# Mutating a minibinder against an archaeal leucine-rich repeat protein

The starting design was a 64-residue minibinder that sat against the C-terminal end of its target, a leucine-rich repeat domain-containing protein from Archaea.

Target: MEYQGEEIVDEEVVVLKKIEEQIGKPPQVTVEENHVVRLNLYNTNFTDLTLLKPLRSLEAVNLDRTHLSSIKPLTSLPSLQELSISDTDLEDPSVLSNFTNLRILELSVNHIRSVAPLENLTSLEKLNLRATDVLDISPLKNMLNFAGLVLNKRG

Starting design: MGFGPDTLFSAKMPDGTYKELTLDELLDLASKEEDATEFETLVPVIDPNGKPILAPIKITFEPN

The predicted pose of the binder on its target:
Amino acid sequence: MEYQGEEIVDEEVVVLKKIEEQIGKPPQVTVEENHVVRLNLYNTNFTDLTLLKPLRSLEAVNLDRTHLSSIKPLTSLPSLQELSISDTDLEDPSVLSNFTNLRILELSVNHIRSVAPLENLTSLEKLNLRATDVLDISPLKNMLNFAGLVLNKRG
Amino acid sequence: MGFGPDTLFSAKMPDGTYKELTLDELLDLASKEEDATEFETLVPVIDPNGKPILAPIKITFEPN
């Protein structure tokens, strides 16, 4: 089925149309082999993350500047490697412990105080904690693939 | 081992030498600049065999 000039499997087009109905515009996507692999919902009113469950090839999602109550529905996405949830209402990162395949995690501009839930995310390569309340990064001690860490300056 | 408040990062200085600094000390150096400050560092971590190794990590401090 075609959606915004891309050939996409029918089940995933149904999902994209439901997202479009919620946010009032077509979501930006990247398609590989007729599957949605990247989804950009930056600065939208999107809230119903259960809609994303059929996107089994989804590798990256940008939910920056959305008003999320829970990211738990994202734990069902088997291919997810990149998650951006900067500048959201996220205060409890405990669910993040379930995202064991993440490579890139953007958490900036959030009221989080602890990264203990990240301690076993040993696939992480990049972590952005700018403008958070995190002071202790000792949970990251086992990050063998870690190439980049972003923190605040003082203040 | 790795990423504690007393952890020493082997940070590459502008003259090409390495200096052993805590995260707070790196933050102090970064805070002298208004723009983003980036350090190329080596930090002790534990490999899958339980052996301590020095892992390269780039640490970026950005303004709020």

The binder's fourth strand ran alongside the target's last strand, with Lys58, Thr60 and Glu62 making backbone hydrogen bonds to the stretch from Ala147 to Lys153. Binder residues Leu23 and Phe61 rested on the target's Leu151, Ile57 on Phe146, and Val45, Pro48 and Ile53 on Leu144. The binder's first helix and the following loop met Lys153 and Arg154, while Phe3 lay against Ile137, Ser138, Leu140 and Lys141. Throughout, residues numbered 130 or higher belong to the target.

All structures and effects here come from a structure prediction model, and real binding may differ. Each step was compared with the parent, the best design up to that point.

## Step 1: Phe61His

Phe61His was predicted to bind more weakly. Phe61, on the binder's fourth strand, had packed against the target's Leu151, and with histidine there the model could not place the binder reliably. A smaller, more polar ring is probably a poor cover for leucine. The starting design remained the parent.

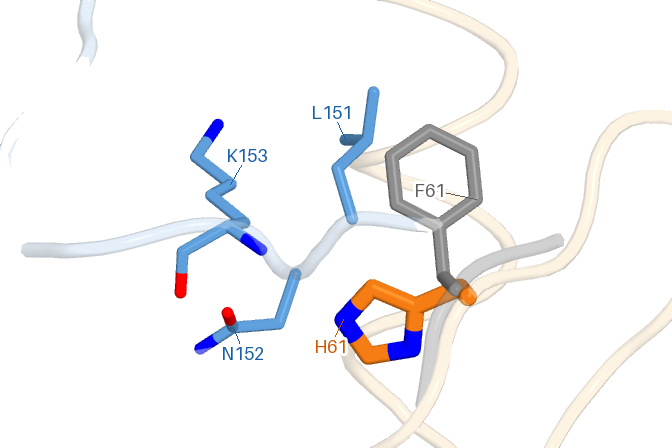
Phe61His near the target's Leu151, Asn152 and Lys153, with the old side chain in gray, the new one in orange and target residues in blue. Dashes in these pictures mark polar contacts in a single prediction; the text follows the consensus of the predictions, so the two can differ.

## Step 2: Met1Glu + Glu62Ile

Weaker binding was also predicted for Met1Glu + Glu62Ile, and the pair was dropped. Met1 had only grazed the target's Lys141, whereas Glu62 had packed against Val150 and formed a salt bridge with Arg130. No trustworthy pose emerged. Isoleucine cannot make that bridge, which made it the likelier cause, though it was not tested alone.

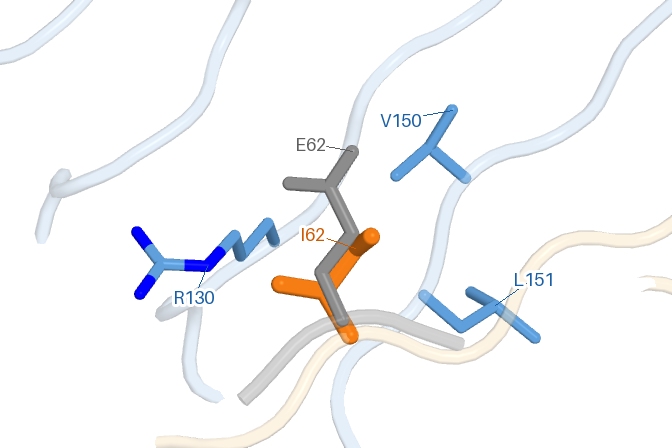
Glu62Ile beside the target's Arg130, Val150 and Leu151.

## Step 3: Gly2Tyr + Asp24Ile + Glu33Gln + Ile46Val

This combination was predicted to bind more weakly and was discarded. Gly2 had lain lightly against the target's Ser138 and Lys141, Asp24 against Arg154, and Ile46 against Lys141 and Leu144. Glu33 had bonded to Lys153 through its backbone. The variant's placement was uncertain, and these modest contacts did not reveal why.

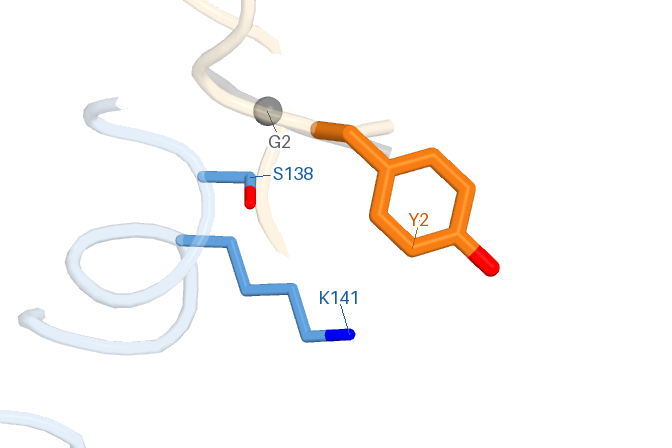
Gly2Tyr with the target's Ser138 and Lys141.

## Step 4: Asp28Val + Glu33Val + Pro56Asp + Lys58Ala

The model expected weaker binding from these mutations, so the parent stood. Asp28 had formed a salt bridge with the target's Arg154, Glu33 a backbone bond to Lys153, and Pro56 a glancing contact with Phe146. Lys58 had paired with Ala147 and Leu149. Without a dependable pose, the cause was unclear. Alanine can still make backbone bonds, but changing both 56 and 58 may have unsettled the pairing strand.

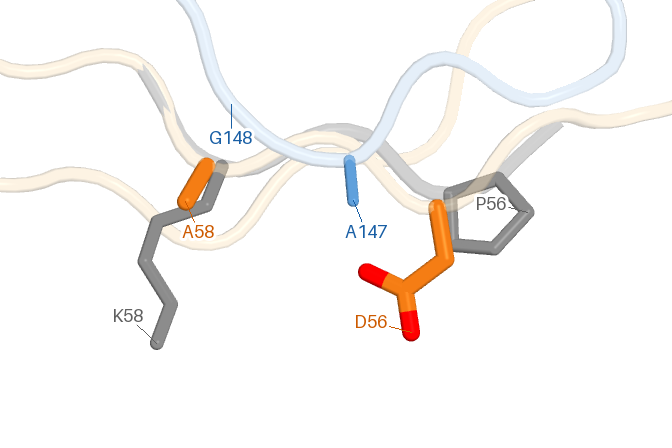
Lys58Ala and Pro56Asp near the target's Ala147 and Gly148.

## Step 5: Asp28Ser + Val45Tyr

Asp28Ser + Val45Tyr left predicted binding about the same and was not kept. Ser28 gave up the salt bridge to the target's Arg154. On the third strand, Tyr45 retained valine's contact with Leu144, reached Lys141 and Met143, and hydrogen-bonded to the Met143 backbone. The binder's Phe3 exchanged Lys141 for Phe146. Either gains and losses cancelled, or neither mattered much.

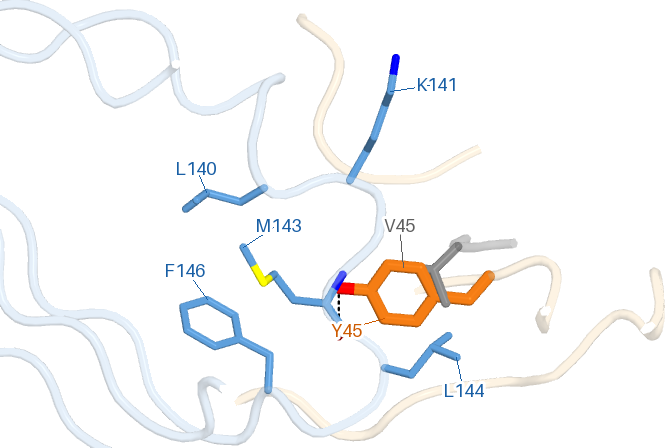
Val45Tyr among the target's Leu140, Lys141, Met143, Leu144 and Phe146.

## Step 6: Glu33Gln + Ile57Phe

With Glu33Gln + Ile57Phe, the binder was predicted to bind more weakly, and the parent was retained. No convincing complex was found. Glutamine could in principle preserve the backbone bond from position 33 to the target's Lys153. Ile57, however, had packed against Phe146 right beside the strand pairing, where a rigid aromatic ring may have been too bulky.

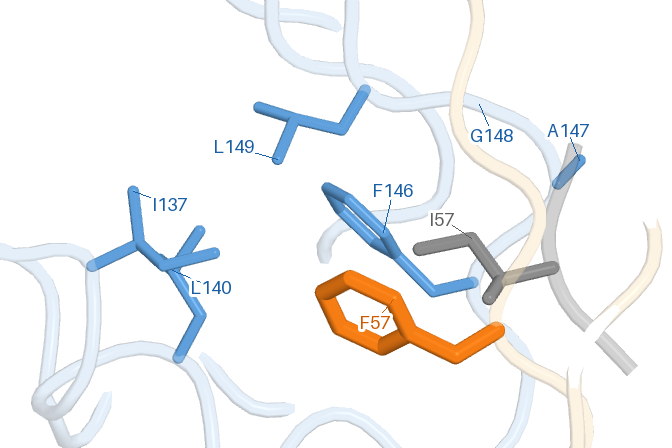
Ile57Phe with the target's Ile137, Leu140 and Phe146 through Leu149.

## Step 7: Leu27Tyr + Ser31Glu + Asp35Phe + Phe61His

This set was predicted to bind more weakly and was set aside. Leu27 had packed against the target's Lys153 and Arg154, Ser31 had bonded to the Arg154 backbone, and the Asp35 backbone to Lys153. The binder again lacked a well-defined position. Phe61His, over Leu151, had produced that result by itself, so little could be learned about the other mutations.

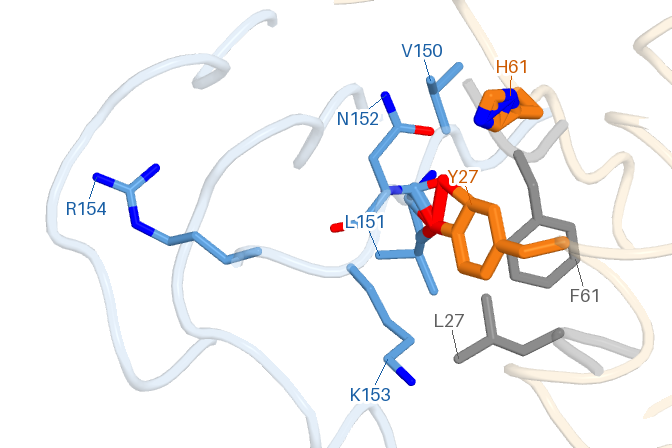
Leu27Tyr and Phe61His along the target's Val150 through Arg154.

## Step 8: Ser31Asp + Ile57Leu

Ser31Asp + Ile57Leu was predicted to bind more tightly and became the parent. In the first helix, Asp31 kept serine's hydrogen bond to the backbone of the target's Arg154, and added packing and a salt bridge with that residue. Leu57 stayed on Phe146 and extended to Ala147 and Gly148, although Leu27 lost contact with Lys153.

An acid suits the arginine, and leucine, which branches farther from the backbone than isoleucine, may have fitted its site better. The step could not separate the two contributions.

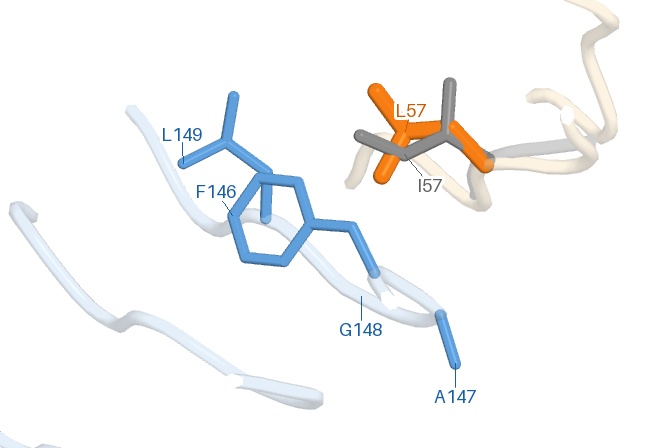
Ile57Leu against the target's Phe146, Ala147, Gly148 and Leu149.

## Step 9: Asp24Ser + Glu40Asp

Predicted binding hardly changed with Asp24Ser + Glu40Asp, and the pair was not adopted. In the new parent, Asp24 had made a salt bridge and a backbone hydrogen bond to the target's Arg154. Ser24 offered only a hydrogen bond, while Leu27 regained Lys153. Position 40 made no lasting target contact with either acid. With Asp28 and Asp31 also available to Arg154, the charge at 24 may have been redundant.

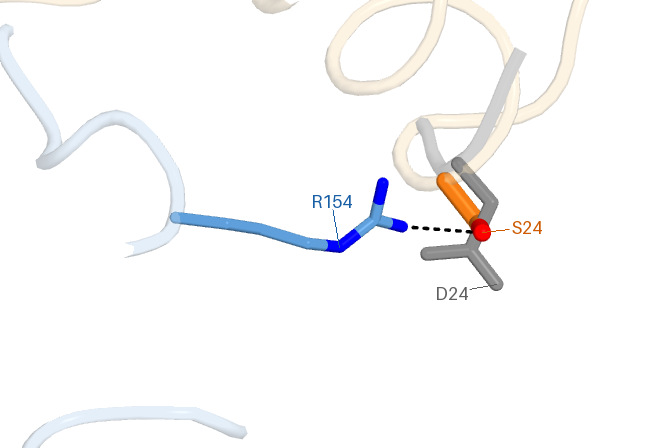
Asp24Ser next to the target's Arg154.

## Step 10: Asp28Ile + Glu62Ile

Asp28Ile + Glu62Ile was predicted to bind more weakly and was dropped. Ile62 preserved the strand pairing and the packing on the target's Arg130 and Val150, but lost the Arg130 salt bridge. Ile28 had no stable contact, and Arg154 lost its bridges to both Asp28 and Asp31, along with its bond to the Asp24 backbone. Leu27 recovered Lys153. Removing charged partners from both arginines plausibly explained the result, and neither variant containing Ile62 had fared well.

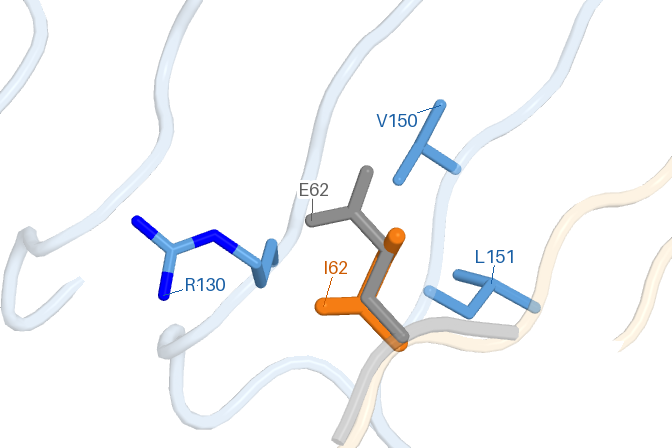
Glu62Ile with the target's Arg130, Val150 and Leu151.

## Step 11: Asp28Glu + Pro63Asn

The prediction for Asp28Glu + Pro63Asn was essentially level with the parent, which stayed. Despite keeping its charge, Glu28 did not hold the bridge to the target's Arg154. Asn63, like proline, only brushed Arg130 and Lys153. As in step 5, the bridge from position 28 appeared dispensable.

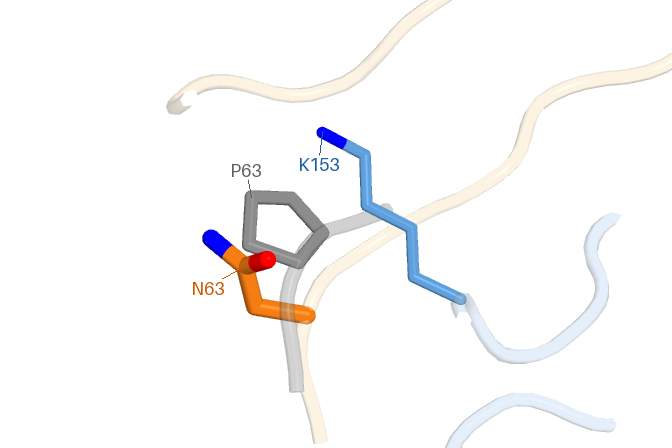
Pro63Asn near the target's Lys153.

## Step 12: Ile46Tyr

Ile46Tyr was predicted to bind about as well as the parent and was not carried forward. Ile46, on the third strand, had shared a backbone hydrogen bond with the target's Lys141. Tyrosine merely skimmed Lys141, Asn142 and Leu144. Elsewhere, Leu27 gained Lys153, Pro48 left Leu144, and the Asp24 backbone lost Arg154. The larger ring apparently found no surface to settle against.

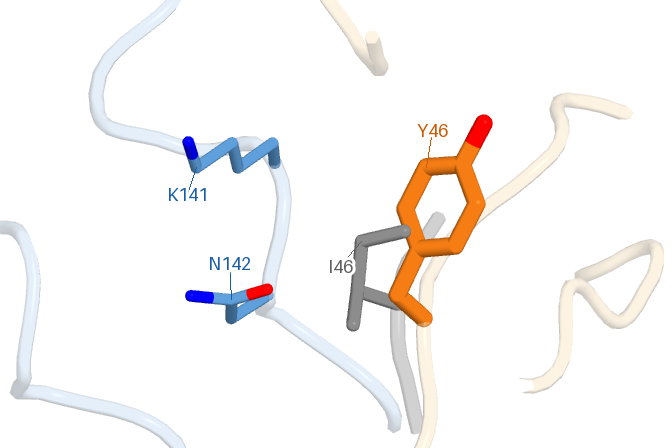
Ile46Tyr beside the target's Lys141 and Asn142.

## Step 13: Glu33Gln

Alone, Glu33Gln made no appreciable difference to predicted binding and was not kept. The loop still bonded to the target's Lys153 through its backbone, which needs no side-chain charge. The binder's Phe3 also regained packing and a backbone bond with Ser138. This pointed toward Ile57Phe as the trouble in step 6, although the parent had changed since then.

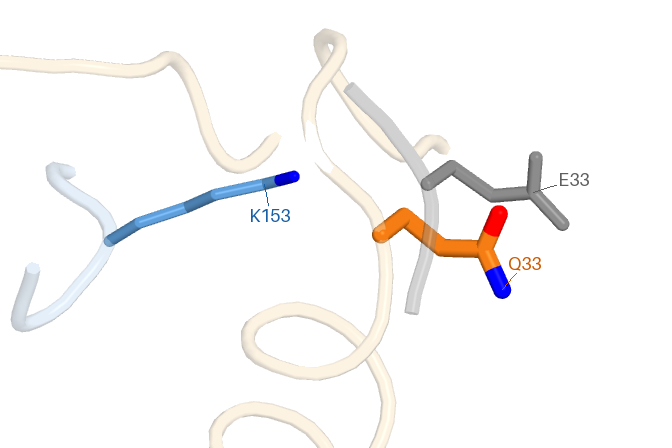
Glu33Gln with the target's Lys153.

## Step 14: Ala55Lys

Tighter binding was predicted for Ala55Lys, which became the parent. Ala55, on the fourth strand, had scarcely reached the target's Leu144, whereas lysine hydrogen-bonded to its backbone. Leu27 regained Lys153 and the Asp24 backbone lost Arg154, but those shifts had also occurred in step 12 without benefit. The gain therefore probably came from a long side chain delivering its amino group to a carbonyl in the target loop.

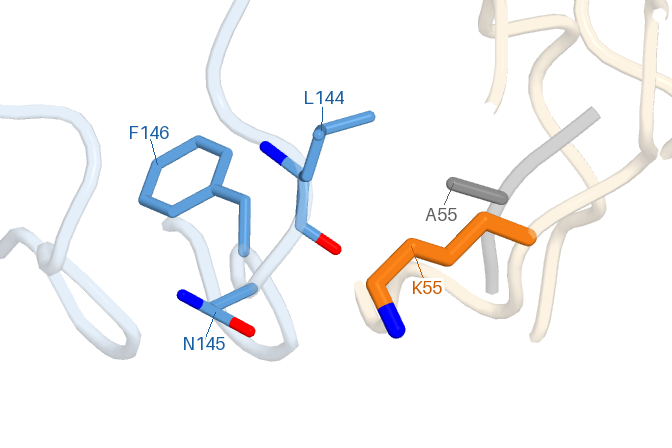
Ala55Lys by the target's Leu144, Asn145 and Phe146.

## Step 15: Phe3Tyr + Glu40Asp

Phe3Tyr + Glu40Asp was predicted to bind more tightly and took over as the parent. Phe3 had by then been packing on the target's Leu140 and Lys141, and Tyr3 covered Ile137 and Ser138 as well. Lys55 moved its hydrogen bond from the backbone of Leu144 to that of Phe146.

Asp40 remained without a stable target contact, so tyrosine seemed the likelier contributor, though it was not isolated. A ring with a polar tip may suit this partly polar surface.

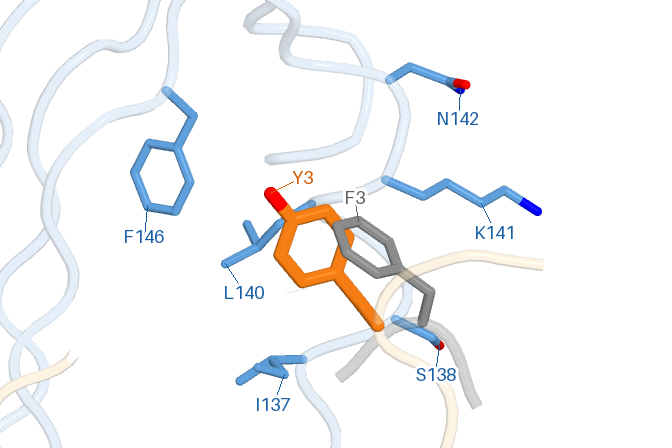
Phe3Tyr among the target's Ile137, Ser138, Leu140, Lys141, Asn142 and Phe146.

## Step 16: Met1Phe + Gly4Ser + Thr7Glu + Asp28Glu

Together, these mutations were predicted to bind more tightly, and all were kept. The binder's N-terminal loop rearranged. Position 1 traded a faint contact with the target's Lys141 for one with Leu135. Where Gly4 had grazed Ser138, Ser4 made a backbone hydrogen bond with Leu135. Tyr3 left Ile137, Leu140 and Lys141 to pack on Leu135 and Leu151.

Glu7, replacing a threonine with no persistent contact, packed on Ser138 and bonded to its backbone, despite lying near the like-charged Asp136. Glu28 again gave up the Arg154 bridge. The reseated loop probably supplied the gain, but no single mutation could be credited.

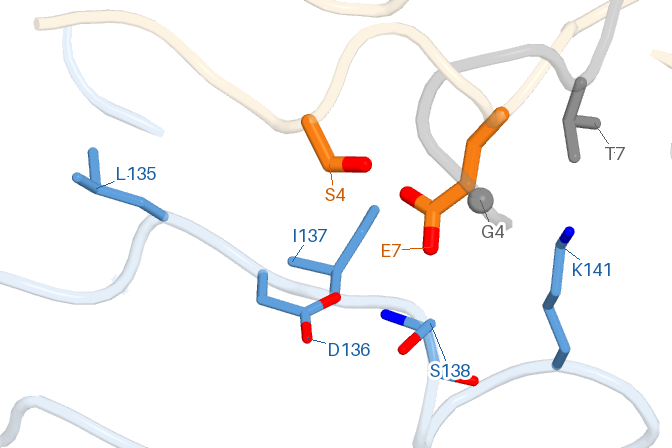
Thr7Glu and Gly4Ser near the target's Leu135, Asp136, Ile137, Ser138 and Lys141.

## The final design

The best design came from step 16. It had a confidently modelled interface and was predicted to bind far more tightly than the start. It carried Met1Phe + Phe3Tyr + Gly4Ser + Thr7Glu + Asp28Glu + Ser31Asp + Glu40Asp + Ala55Lys + Ile57Leu.

Final design: FGYSPDELFSAKMPDGTYKELTLDELLELADKEEDATEFDTLVPVIDPNGKPILKPLKITFEPN

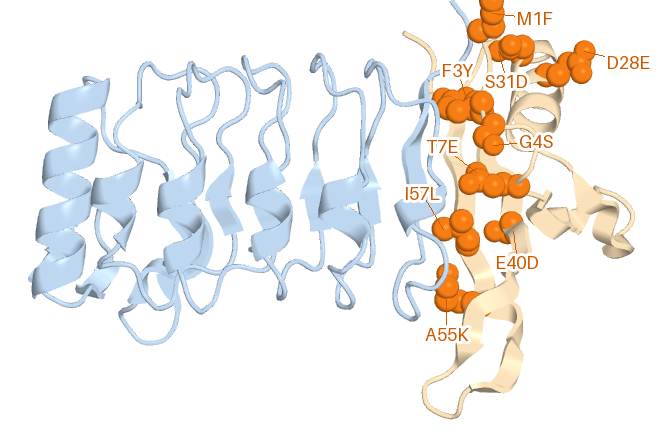
The whole final complex, with the target in pale blue, the binder in pale orange and side chains that differ from the start as orange spheres.

## What this target wants from a binder

The predictions favored a binder strand paired with the target's last strand through positions 58, 60 and 62, supported by hydrophobic side chains. These were Phe61 and Leu23 over Leu151, Leu57 against Phe146 through Gly148, and Val45 and Pro48 on Leu144. They also favored acids at 62 for the target's Arg130 and at 31 for Arg154, with Leu27 packed alongside Lys153 and Arg154.

At the margins, the favored designs bonded to exposed target backbone, with Lys55 reaching the Leu144 to Phe146 loop and Ser4 and Glu7 reaching Leu135 and Ser138. Tyr3 added aromatic packing nearby. The charges at 24, 28 and 33 appeared less important, and tyrosine at 45 or 46 brought no evident benefit.

The clearest thing to avoid was histidine at 61. The predictions also argued against phenylalanine at 57 and isoleucine in place of the acid at 62, although both were tested only alongside other mutations.